How does an antibody grip a surface where greasy side chains sit right beside charged ones? This site on a FeoA family protein from Hippea offers isoleucines and valines on strands, bordered by lysines and glutamates. A binder has to cover the hydrophobic part while leaving the charges with partners or access to water.

Target sequence: MKLTNGEVGKSYIVASIDGGCIAKDRILKLGIIPGSTITIKRKAPLRGPFMVEVNGSDVVLGRGIASKIAIVEIK

Starting antibody Fv: VH: QVQLVQSGSEVKKPGASVKVSCKASGYTFTSHALSWVRQAPGQGLEWMGWIIVEYGVTKYGNNLQGRVTVTTDTSTATAYMEVRSLTSDDTAVYYCARLRTYGSTDYSAVWGQGTLVTVSS VL: DVVMTQSPLSLPVTLGQPASISCRSSQSLLDSDGNSYLNWFQQRPGQSPRRLIYKASNRDSGVPDRFSGSGSGTTFTLKISRVEAEDVGIYYCMQNLSTRDTFGQGTKVEIK

Co-folded model of the target and the binder:
């Protein structure tokens, strides 16, 4: 499932990162790699950006970038 | 029946590495995560890490990161756990366990029989 | 990491009497799905651990109904309604809300 389909307040594991070199480089520079724990803090209304927590820091992601991040919920 | 069968006991010298195997049967190996837990003599359980088998994605315990590597071979349904730079503090029984899922509704827990690793000079 | 604290660490019991073990987490284990992700394991002497309880109160398959779990958030209890000789061993709580699992120290249950 994609990060865009995640629930606010839940934590996920990044399974893979899709997209081209530019998108992957942007995602990497935010500290997001396969195996990262990512927590969805907020989804802005009207299809706005996502606020997530990664490595103890809050990060704002546009919907386009968020749609390239595959996540799994490990229970 | 779901089973996790581990490799036999090992005796190692300080500074060496050990690699313990865990063969899974009775379920789809890629449908679950596989965890590693150790227990020093007379001590409690310590989580070492898990692997999401389908993606090869791992998470490790904070005190062990850098010395522990977990891998899988999906063609043989076998997981491996390696500890490098062994010290006597690594003497323990090492367990593999199926404790978490990410794509299956089967939430049952299964433990391997344990592998004693003794580190002595 | 989430710290799990068990009490007591040693629990001498009398056969046929109830027993109770507490577990406290340094952070809430309550998820947005309404479940608290707290497990109880039993380890009999010389054996691998066995899960008794998952999601705070759900008994695993094949676990006798004298075992029950309760609690939510940060405080949890495992109860044995009538202790039997086969219940001797060490009991661990473990949280799996975090992506890094953590265990309590263990509670050794033994017959007086």
């Amino acid at each position: 499932m994609k990060l865009t389909n995640g629930e606010v307040g839940k934590s996920y594991i990044v399974a893979s990162i899709d997209g081209g070199c530019i998108a992957k480089d942007r995602i990497l520079k935010l500290g997001i790699i396969p195996g990262s724990t990512i927590t969805i803090k907020r989804k802005a209304p009207l299809r706005g950006p996502f606020m997530v927590e990664v490595n103890g820091s809050d990060v704002v992601l546009g919907r386009g970038i968020a749609s390239k991040i595959a996540i799994v919920e490990i229970k | 029946q779901v089973q996790l069968v581990q490799s036999g006991s090992e005796v190692k010298k300080p500074g060496a590495s050990v690699k313990v195997s865990c063969k899974a049967s009775g379920y789809t190996f890629t449908s679950h995560a596989l965890s590693w837990v150790r227990q020093a003599p007379g001590q409690g359980l310590e989580w070492m890490g898990w692997i999401i088998v389908e993606y090869g994605v791992t998470k490790y315990g904070n005190n062990l990161q850098g010395r522990v590597t977990v891998t899988t071979d999906t063609s043989t349904a076998t997981a491996y756990m390696e500890v490098r730079s062994l010290t006597s503090d690594d003497t323990a029984v090492y367990y593999c366990a199926r404790l978490r899922t990410y794509g299956s509704t089967d939430y049952s827990a299964v433990w391997g029989q344990g592998t004693l690793v003794t580190v002595s000079s | 990491d989430v710290v799990m604290t068990q009490s007591p660490l040693s629990l001498p019991v009398t056969l046929g009497q109830p027993a109770s073990i507490s577990c406290r987490s340094s952070q809430s284990l309550l998820d947005s799905d309404g479940n608290s992700y707290l497990n109880w394991f039993q380890q009999r002497p010389g054996q691998s651990p066995r899960r008794l309880i998952y999601k705070a109160s759900n008994r695993d398959s094949g676990v006798p109904d004298r075992f029950s779990g309760s609690g939510s958030g940060t405080t949890f209890t495992l109860k044995i309604s009538r202790v039997e000789a086969e219940d001797v061993g060490i009991y661990y709580c473990m949280q799996n809300l975090s992506t890094r699992d953590t265990f309590g120290q263990g509670t050794k249950v033994e017959i007086k």

Every structure and outcome here is computed, so each verdict reflects a predicted interface and no laboratory measurement. Numbering is sequential along each chain, binder residues are labelled heavy or light, and each round starts from the parent sequence, the best design so far.

## Round 1: Two leucines and a tyrosine

Heavy Ile52 in CDR-H2 rests against target Ile13 and Ile74, heavy Tyr102 in CDR-H3 meets Ile74, and light Ser32 in CDR-L1 grazes Glu7 and Lys10. What do heavy Ile52Leu, heavy Tyr102Leu and light Ser32Tyr do?

Result: The design ranks lower. Heavy Leu102 adds target Val72, but heavy Leu52 loses Ile13, suggesting that shape matters alongside hydrophobicity.

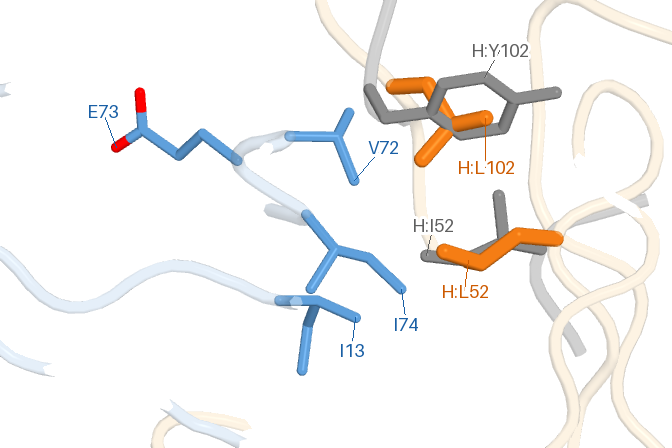
Heavy Ile52Leu and Tyr102Leu, old side chains gray and new orange, with target Ile13, Val72 and Ile74 in blue. Only one of the repeated predictions is pictured each time, with dashes for its possible hydrogen bonds; the text counts only contacts that most of the models share.

## Round 2: Shifting charge

Light Asp31 forms a salt bridge with target Lys10, and heavy Tyr107 leans on target Lys75. What follows light Asp31Ala, heavy Tyr107Arg and heavy Ile52Val?

Result: The modelled interface deteriorates sharply, leaving no reliable pose. Removing an acid and adding a base near lysines may be unfavorable.

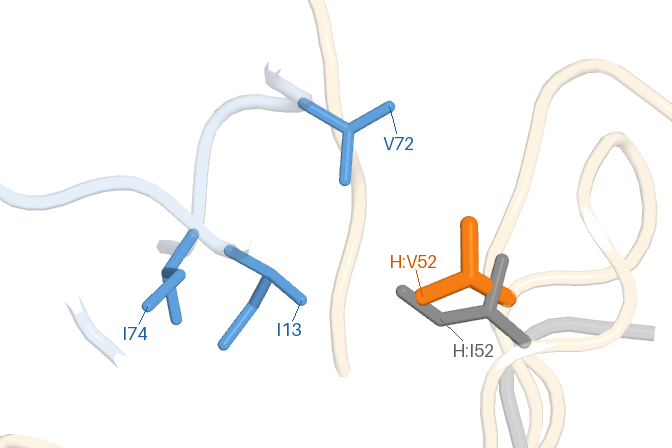
Heavy Ile52Val beside target Ile13, Val72 and Ile74.

## Round 3: Threonine out, threonine in

Heavy Thr101 shares a backbone hydrogen bond with target Lys75. How does heavy Thr101Lys fare with light Ser32Thr, at the site's edge?

Result: The modelled interface improves, and both swaps carry forward. The backbone bond persists, while light Thr32 hydrogen-bonds to target Glu7 and nestles against Gly9 and Lys10, a plausible source of the gain.

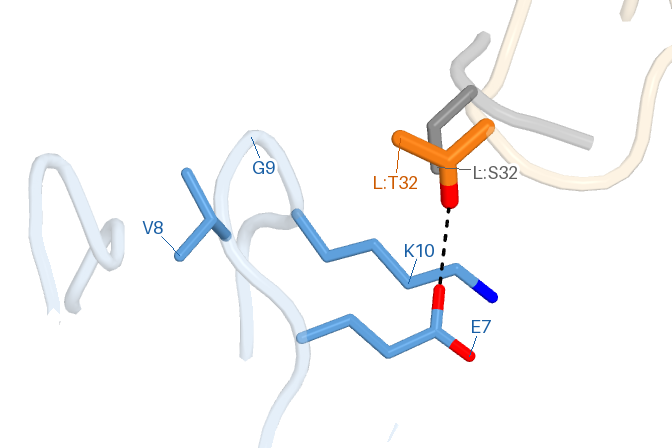
Light Ser32Thr beside target Glu7, Gly9 and Lys10.

## Round 4: A lysine and two tyrosines

Heavy Lys59 hydrogen-bonds to target Thr37 and the Gly35 backbone, while heavy Tyr107 and light Tyr37 touch Lys75. What about heavy Lys59Arg, heavy Tyr107Ala and light Tyr37Phe?

Result: The set is predicted to be very damaging. Heavy Arg59 keeps only the Gly35 bond, heavy Ala107 loses contact, and target Lys10 switches from light Asp31 to Asp33. Several losses probably add up.

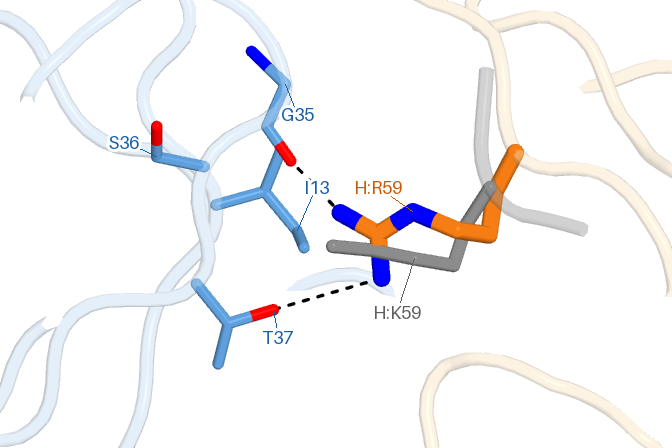
Heavy Lys59Arg beside target Gly35 and Thr37.

## Round 5: Across two heavy loops

Heavy Tyr102 now covers target Val72 and Ile74, while heavy Thr58 and Gly103 lack steady contacts. What comes of heavy Thr58Tyr, Tyr102His and Gly103Lys?

Result: This ranks higher and becomes the parent sequence. Heavy Tyr58 brushes target Gly35, His102 keeps Val72, and Lys103 stays unengaged. The benefit may be indirect, as heavy Tyr55 and Val57 gain packing against target Val72 and Gly35, respectively.

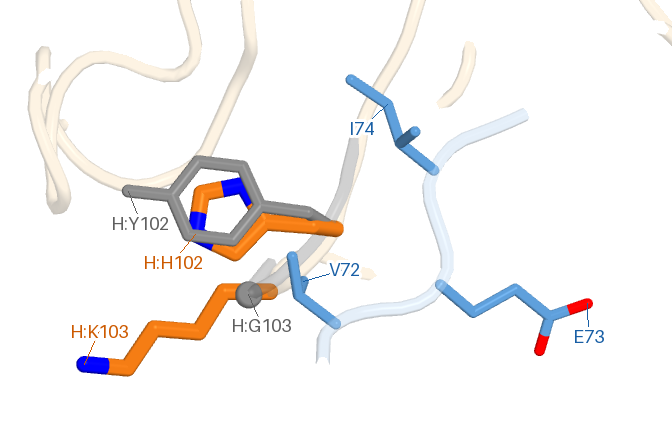
Heavy Tyr102His and Gly103Lys with target Val72, Glu73 and Ile74.

## Round 6: Revisiting two positions

Heavy Lys101 bonds to the target Lys75 backbone, light Thr32 touches Gly9, and light Asn96 grazes Lys75. Do heavy Lys101Thr, light Thr32Ser and light Asn96Thr matter?

Result: They are predicted to be tolerated, and the parent sequence stays. The backbone bond survives, and light Ser32 hydrogen-bonds to target Glu7 and Lys10. Heavy Val57 takes over target Ile13 from Ile52, so gains and losses may cancel.

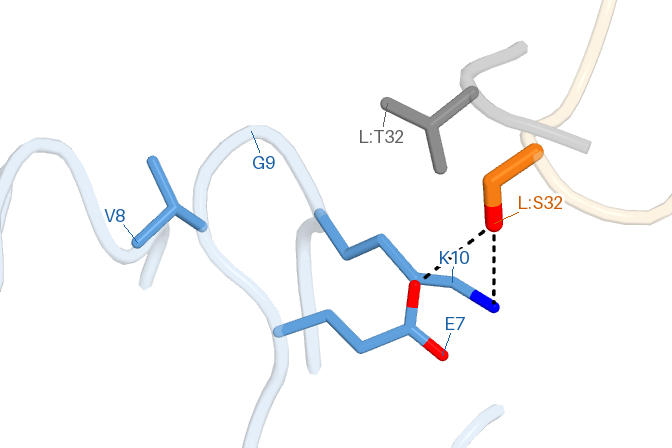
Light Thr32Ser beside target Glu7, Gly9 and Lys10.

## Round 7: Into CDR-L3

Light Thr99 touches target Ile13 and hydrogen-bonds to Thr37, while light Leu97 skims Lys75. What if light Thr99Ala and Leu97Ile accompany heavy Lys101Thr?

Result: The trio is predicted to be advantageous and is kept. Light Thr32 regains target Glu7 and Lys10, but light Ala99 gives up the hydrogen bond and heavy Ile52 loses Ile13. The contacts do not clearly explain the gain.

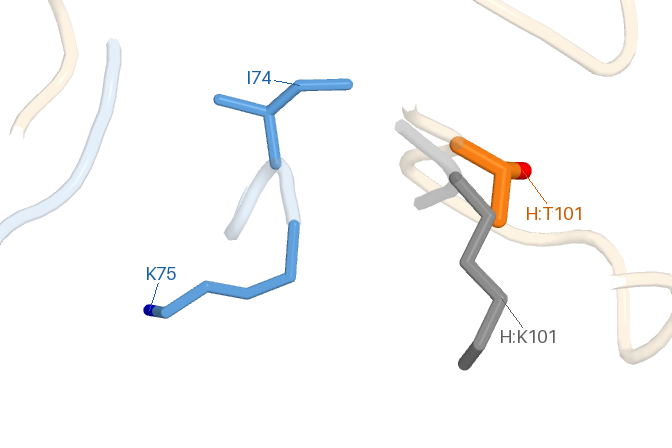
Heavy Lys101Thr beside target Ile74 and Lys75.

## Round 8: Larger rings and an acid

Heavy Ala33 in CDR-H1 just reaches target Ile74, heavy His102 meets Val72, and light Tyr37 lies against Lys75. How do heavy Ala33Tyr, heavy His102Trp and light Tyr37Asp fare?

Result: The design ranks far lower, with no trustworthy pose. Crowding by the larger rings is one possibility.

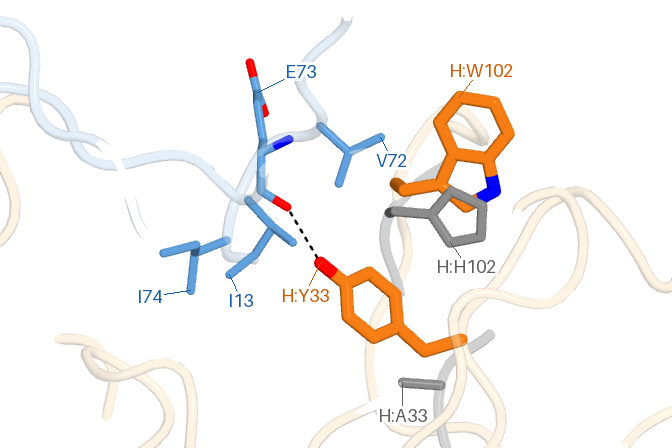
Heavy His102Trp and Ala33Tyr with target Ile13, Val72 and Ile74.

## Round 9: Around the terminal lysine

Light Tyr37 and, more faintly, heavy Tyr107 contact target Lys75. What happens with light Tyr37Trp, heavy Tyr107Lys and heavy Ala33Asn?

Result: The modelled interface deteriorates badly. Heavy Lys107 puts a positive charge beside target Lys75, heavy Arg100 loses its hydrogen bond to Ile74, and light Asp31 cedes Lys10 to light Asp33. Repulsion probably contributes.

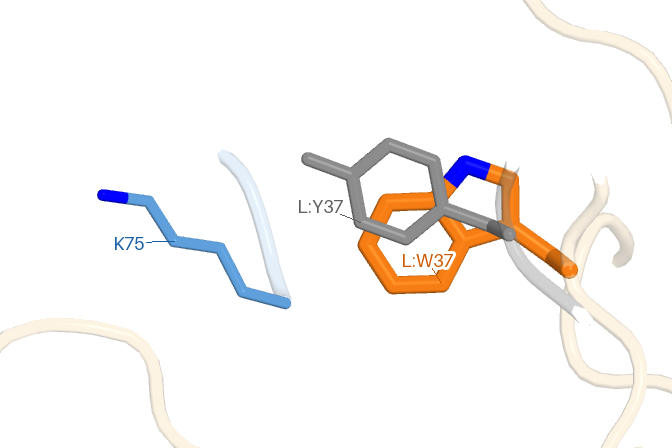
Light Tyr37Trp beside target Lys75.

## Round 10: Leucine and proline

Heavy Val57 sits on target Pro34 and Gly35, and light Ile97 brushes Lys75. Where do heavy Val57Leu and light Ile97Pro lead?

Result: The pair ranks much lower, although heavy Leu57 reaches target Ile13, Ala15 and Pro34. Light Pro97 has no steady contact. Proline restricts the backbone and might distort CDR-L3, but the contacts leave the cause open.

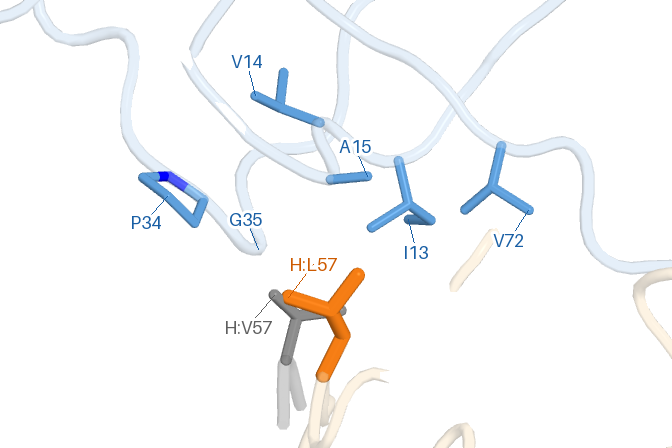
Heavy Val57Leu beside target Ile13, Ala15 and Pro34.

## Round 11: Three heavy-chain contacts

Heavy Tyr55 covers target Ala15 and Val72. Heavy Arg100 lies along target Ile74 and Lys75, bonding to the Ile74 backbone. What do heavy Tyr55Lys, Arg100Val and Tyr107Phe bring?

Result: They are predicted to be severely damaging. The pose shifts and none of the new residues holds a contact, perhaps because two supports vanish together.

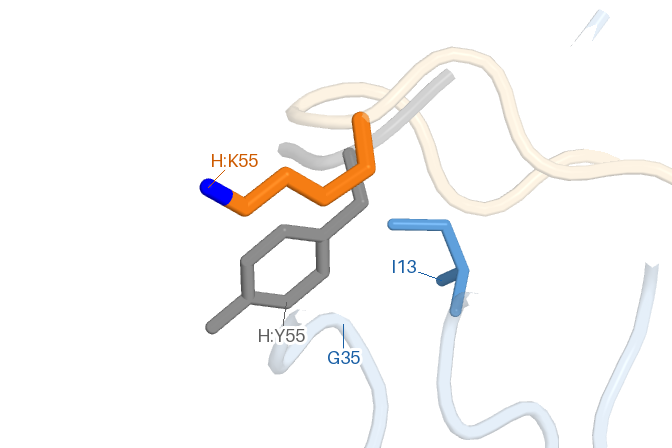
Heavy Tyr55Lys with target Ile13 and Gly35, the old binder laid onto the new pose.

## Round 12: Aspartate to threonine

Light Asp31 now bridges target Lys10 and Lys75, while heavy Tyr58 and Tyr107 graze Gly35 and Lys75, respectively. What about light Asp31Thr, heavy Tyr58His and heavy Tyr107Trp?

Result: The modelled interface deteriorates. Heavy Trp107 presses on target Lys75, but light Thr31 disengages, and light Thr32 and Tyr37 lose contacts too. Those losses probably outweigh the new packing.

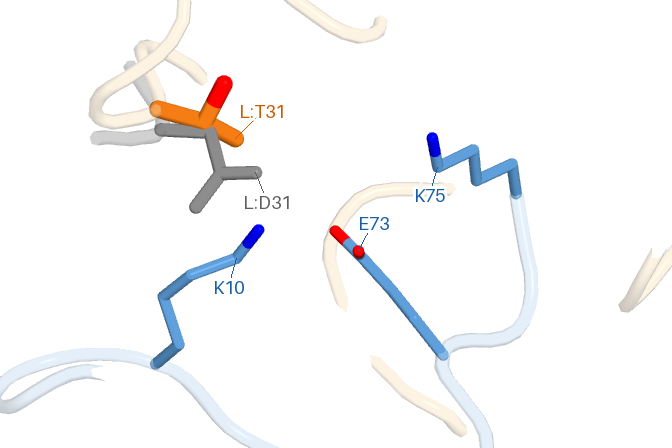
Light Asp31Thr with target Lys10, Glu73 and Lys75.

## Round 13: Removing two charges

Heavy Arg100 holds target Ile74 and Lys75, whereas heavy Leu34 and light Asp101 have no steady target partner. What follows heavy Arg100Ile, heavy Leu34Met and light Asp101Leu?

Result: The ranking hardly moves, and the parent sequence stands. Heavy Ile100 touches both target residues without the hydrogen bond, suggesting that packing may suffice here.

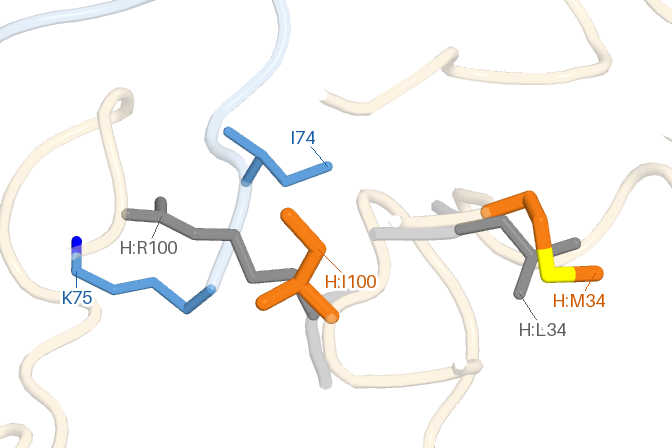
Heavy Arg100Ile and Leu34Met with target Ile74 and Lys75.

## Round 14: Two light-chain tyrosines

Light Asp31 pairs with two target lysines but sits near the like-charged Glu73, and light Ala99 skims Ile13 and Thr37. How do light Asp31Tyr and Ala99Tyr compare?

Result: The pair is predicted to be tolerated and is not carried forward. Both tyrosines hydrogen-bond to the target Ser11 backbone. Light Tyr31 also bonds to Glu73 and lies against both lysines, while light Tyr99 spreads across the strands. These contacts may offset the lost salt bridges.

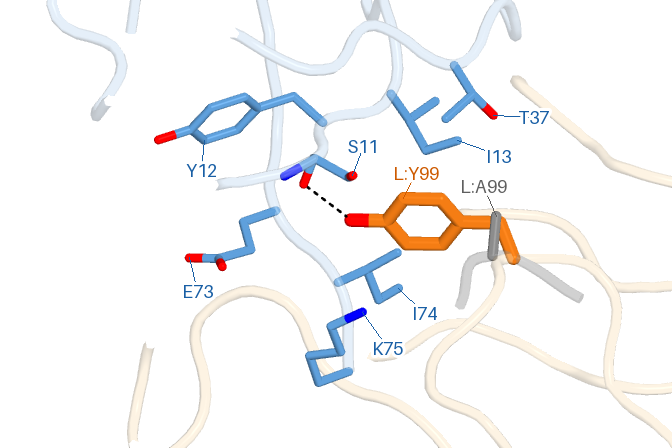
Light Ala99Tyr beside target Ser11, Tyr12, Ile13, Thr37 and Ile74.

## Round 15: Threonines and a phenylalanine

Heavy Ile52 and Arg100 both meet target Ile74, and heavy Tyr55 covers Ala15 and Val72. What comes of heavy Ile52Thr, Tyr55Thr and Arg100Phe?

Result: This ranks far lower, and its pose is uncertain. Two small polar residues may cover the hydrophobic patch poorly.

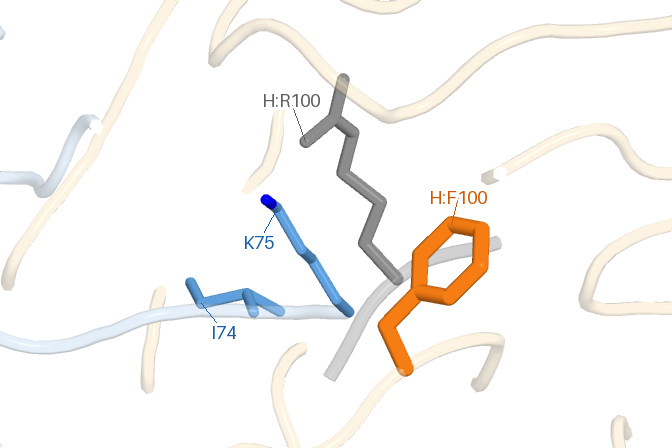
Heavy Arg100Phe with target Ile74 and Lys75.

## Round 16: Adding two charges

Heavy Ile52 touches target Ile74, light Thr32 bonds to Glu7, and light Ile97 grazes Lys75. What do heavy Ile52Lys, light Thr32Asp and light Ile97Ser do?

Result: The swaps are predicted to be highly damaging, and no dependable pose emerges. A charge on the hydrophobic patch and an acid near target Glu7 are both suspects.

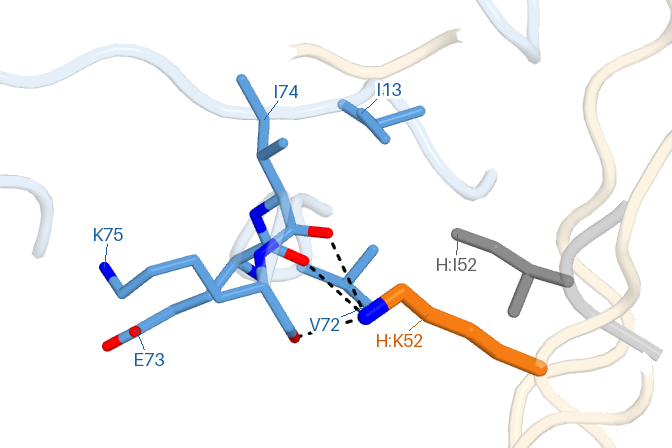
Heavy Ile52Lys with target Ile13, Val72 and Ile74.

## Round 17: Redistributing bulk

Heavy Ile52 meets target Ile74, light Tyr37 meets Lys75, and light Ala99 brushes Ile13 and Thr37. How do heavy Ile52Ala, light Tyr37Arg and light Ala99Leu fare?

Result: The modelled interface deteriorates steeply. Light Leu99 settles against target Thr37, but heavy Ala52 and light Arg37 scarcely reach their partners, and light Asp31 loses both salt bridges. Lost packing and charge pairing probably both count.

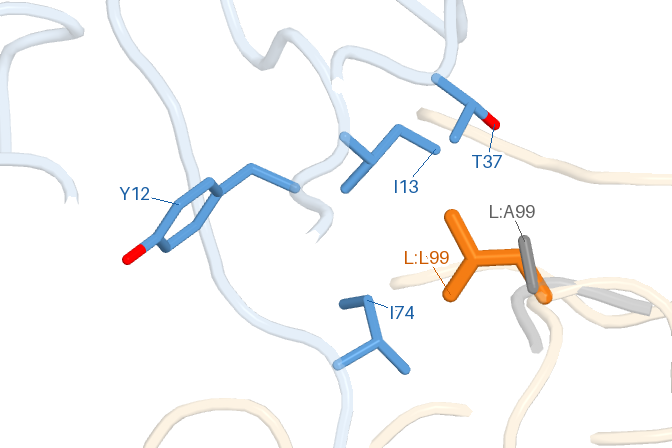
Light Ala99Leu beside target Ile13 and Thr37.

## What this target wants

The best design comes from round 7 and ranks far above the start. It carries heavy Thr58Tyr, Tyr102His and Gly103Lys, with light Ser32Thr, Leu97Ile and Thr99Ala.

Final sequence: VH: QVQLVQSGSEVKKPGASVKVSCKASGYTFTSHALSWVRQAPGQGLEWMGWIIVEYGVYKYGNNLQGRVTVTTDTSTATAYMEVRSLTSDDTAVYYCARLRTHKSTDYSAVWGQGTLVTVSS VL: DVVMTQSPLSLPVTLGQPASISCRSSQSLLDTDGNSYLNWFQQRPGQSPRRLIYKASNRDSGVPDRFSGSGSGTTFTLKISRVEAEDVGIYYCMQNISARDTFGQGTKVEIK

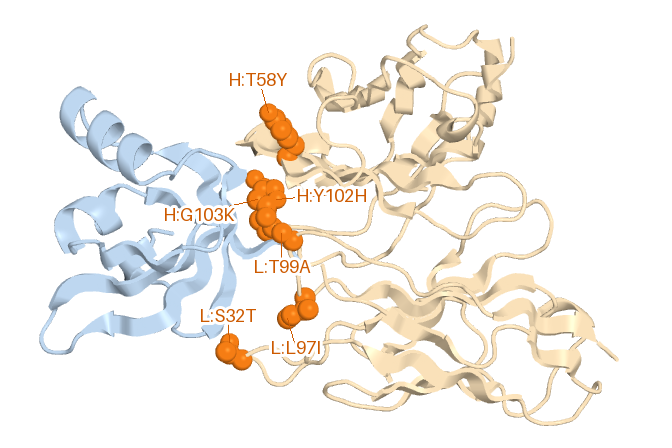
The final complex, target pale blue and binder pale orange, with side chains that differ from the start as orange spheres.

Because swaps always came in groups, preferences at single positions are inferences. The predictions favor hydrophobic and aromatic cover from CDR-H2: heavy Trp50 and Ile52 over the target Ile13 and Ile74 patch, Tyr55 over Ala15 and Val72, and Val57 over Pro34. Heavy Lys59 adds hydrogen bonds to target Gly35 and Thr37.

In CDR-H3, heavy position 100 appears to need a side chain that reaches target Ile74 and Lys75, as arginine and isoleucine do. Heavy position 101 bonds through its backbone with either threonine or lysine, and heavy His102 covers target Val72.

At the charged edge, the predictions favor a residue at light position 31 that engages the lysines, whether aspartate or tyrosine, and a small hydroxyl side chain at light position 32. Every set that replaces heavy Ile52, Tyr55, Tyr107 or light Tyr37 ranks lower. The predictions also argue against uncovering the hydrophobic patch or adding like charges beside target Glu7 and Lys75.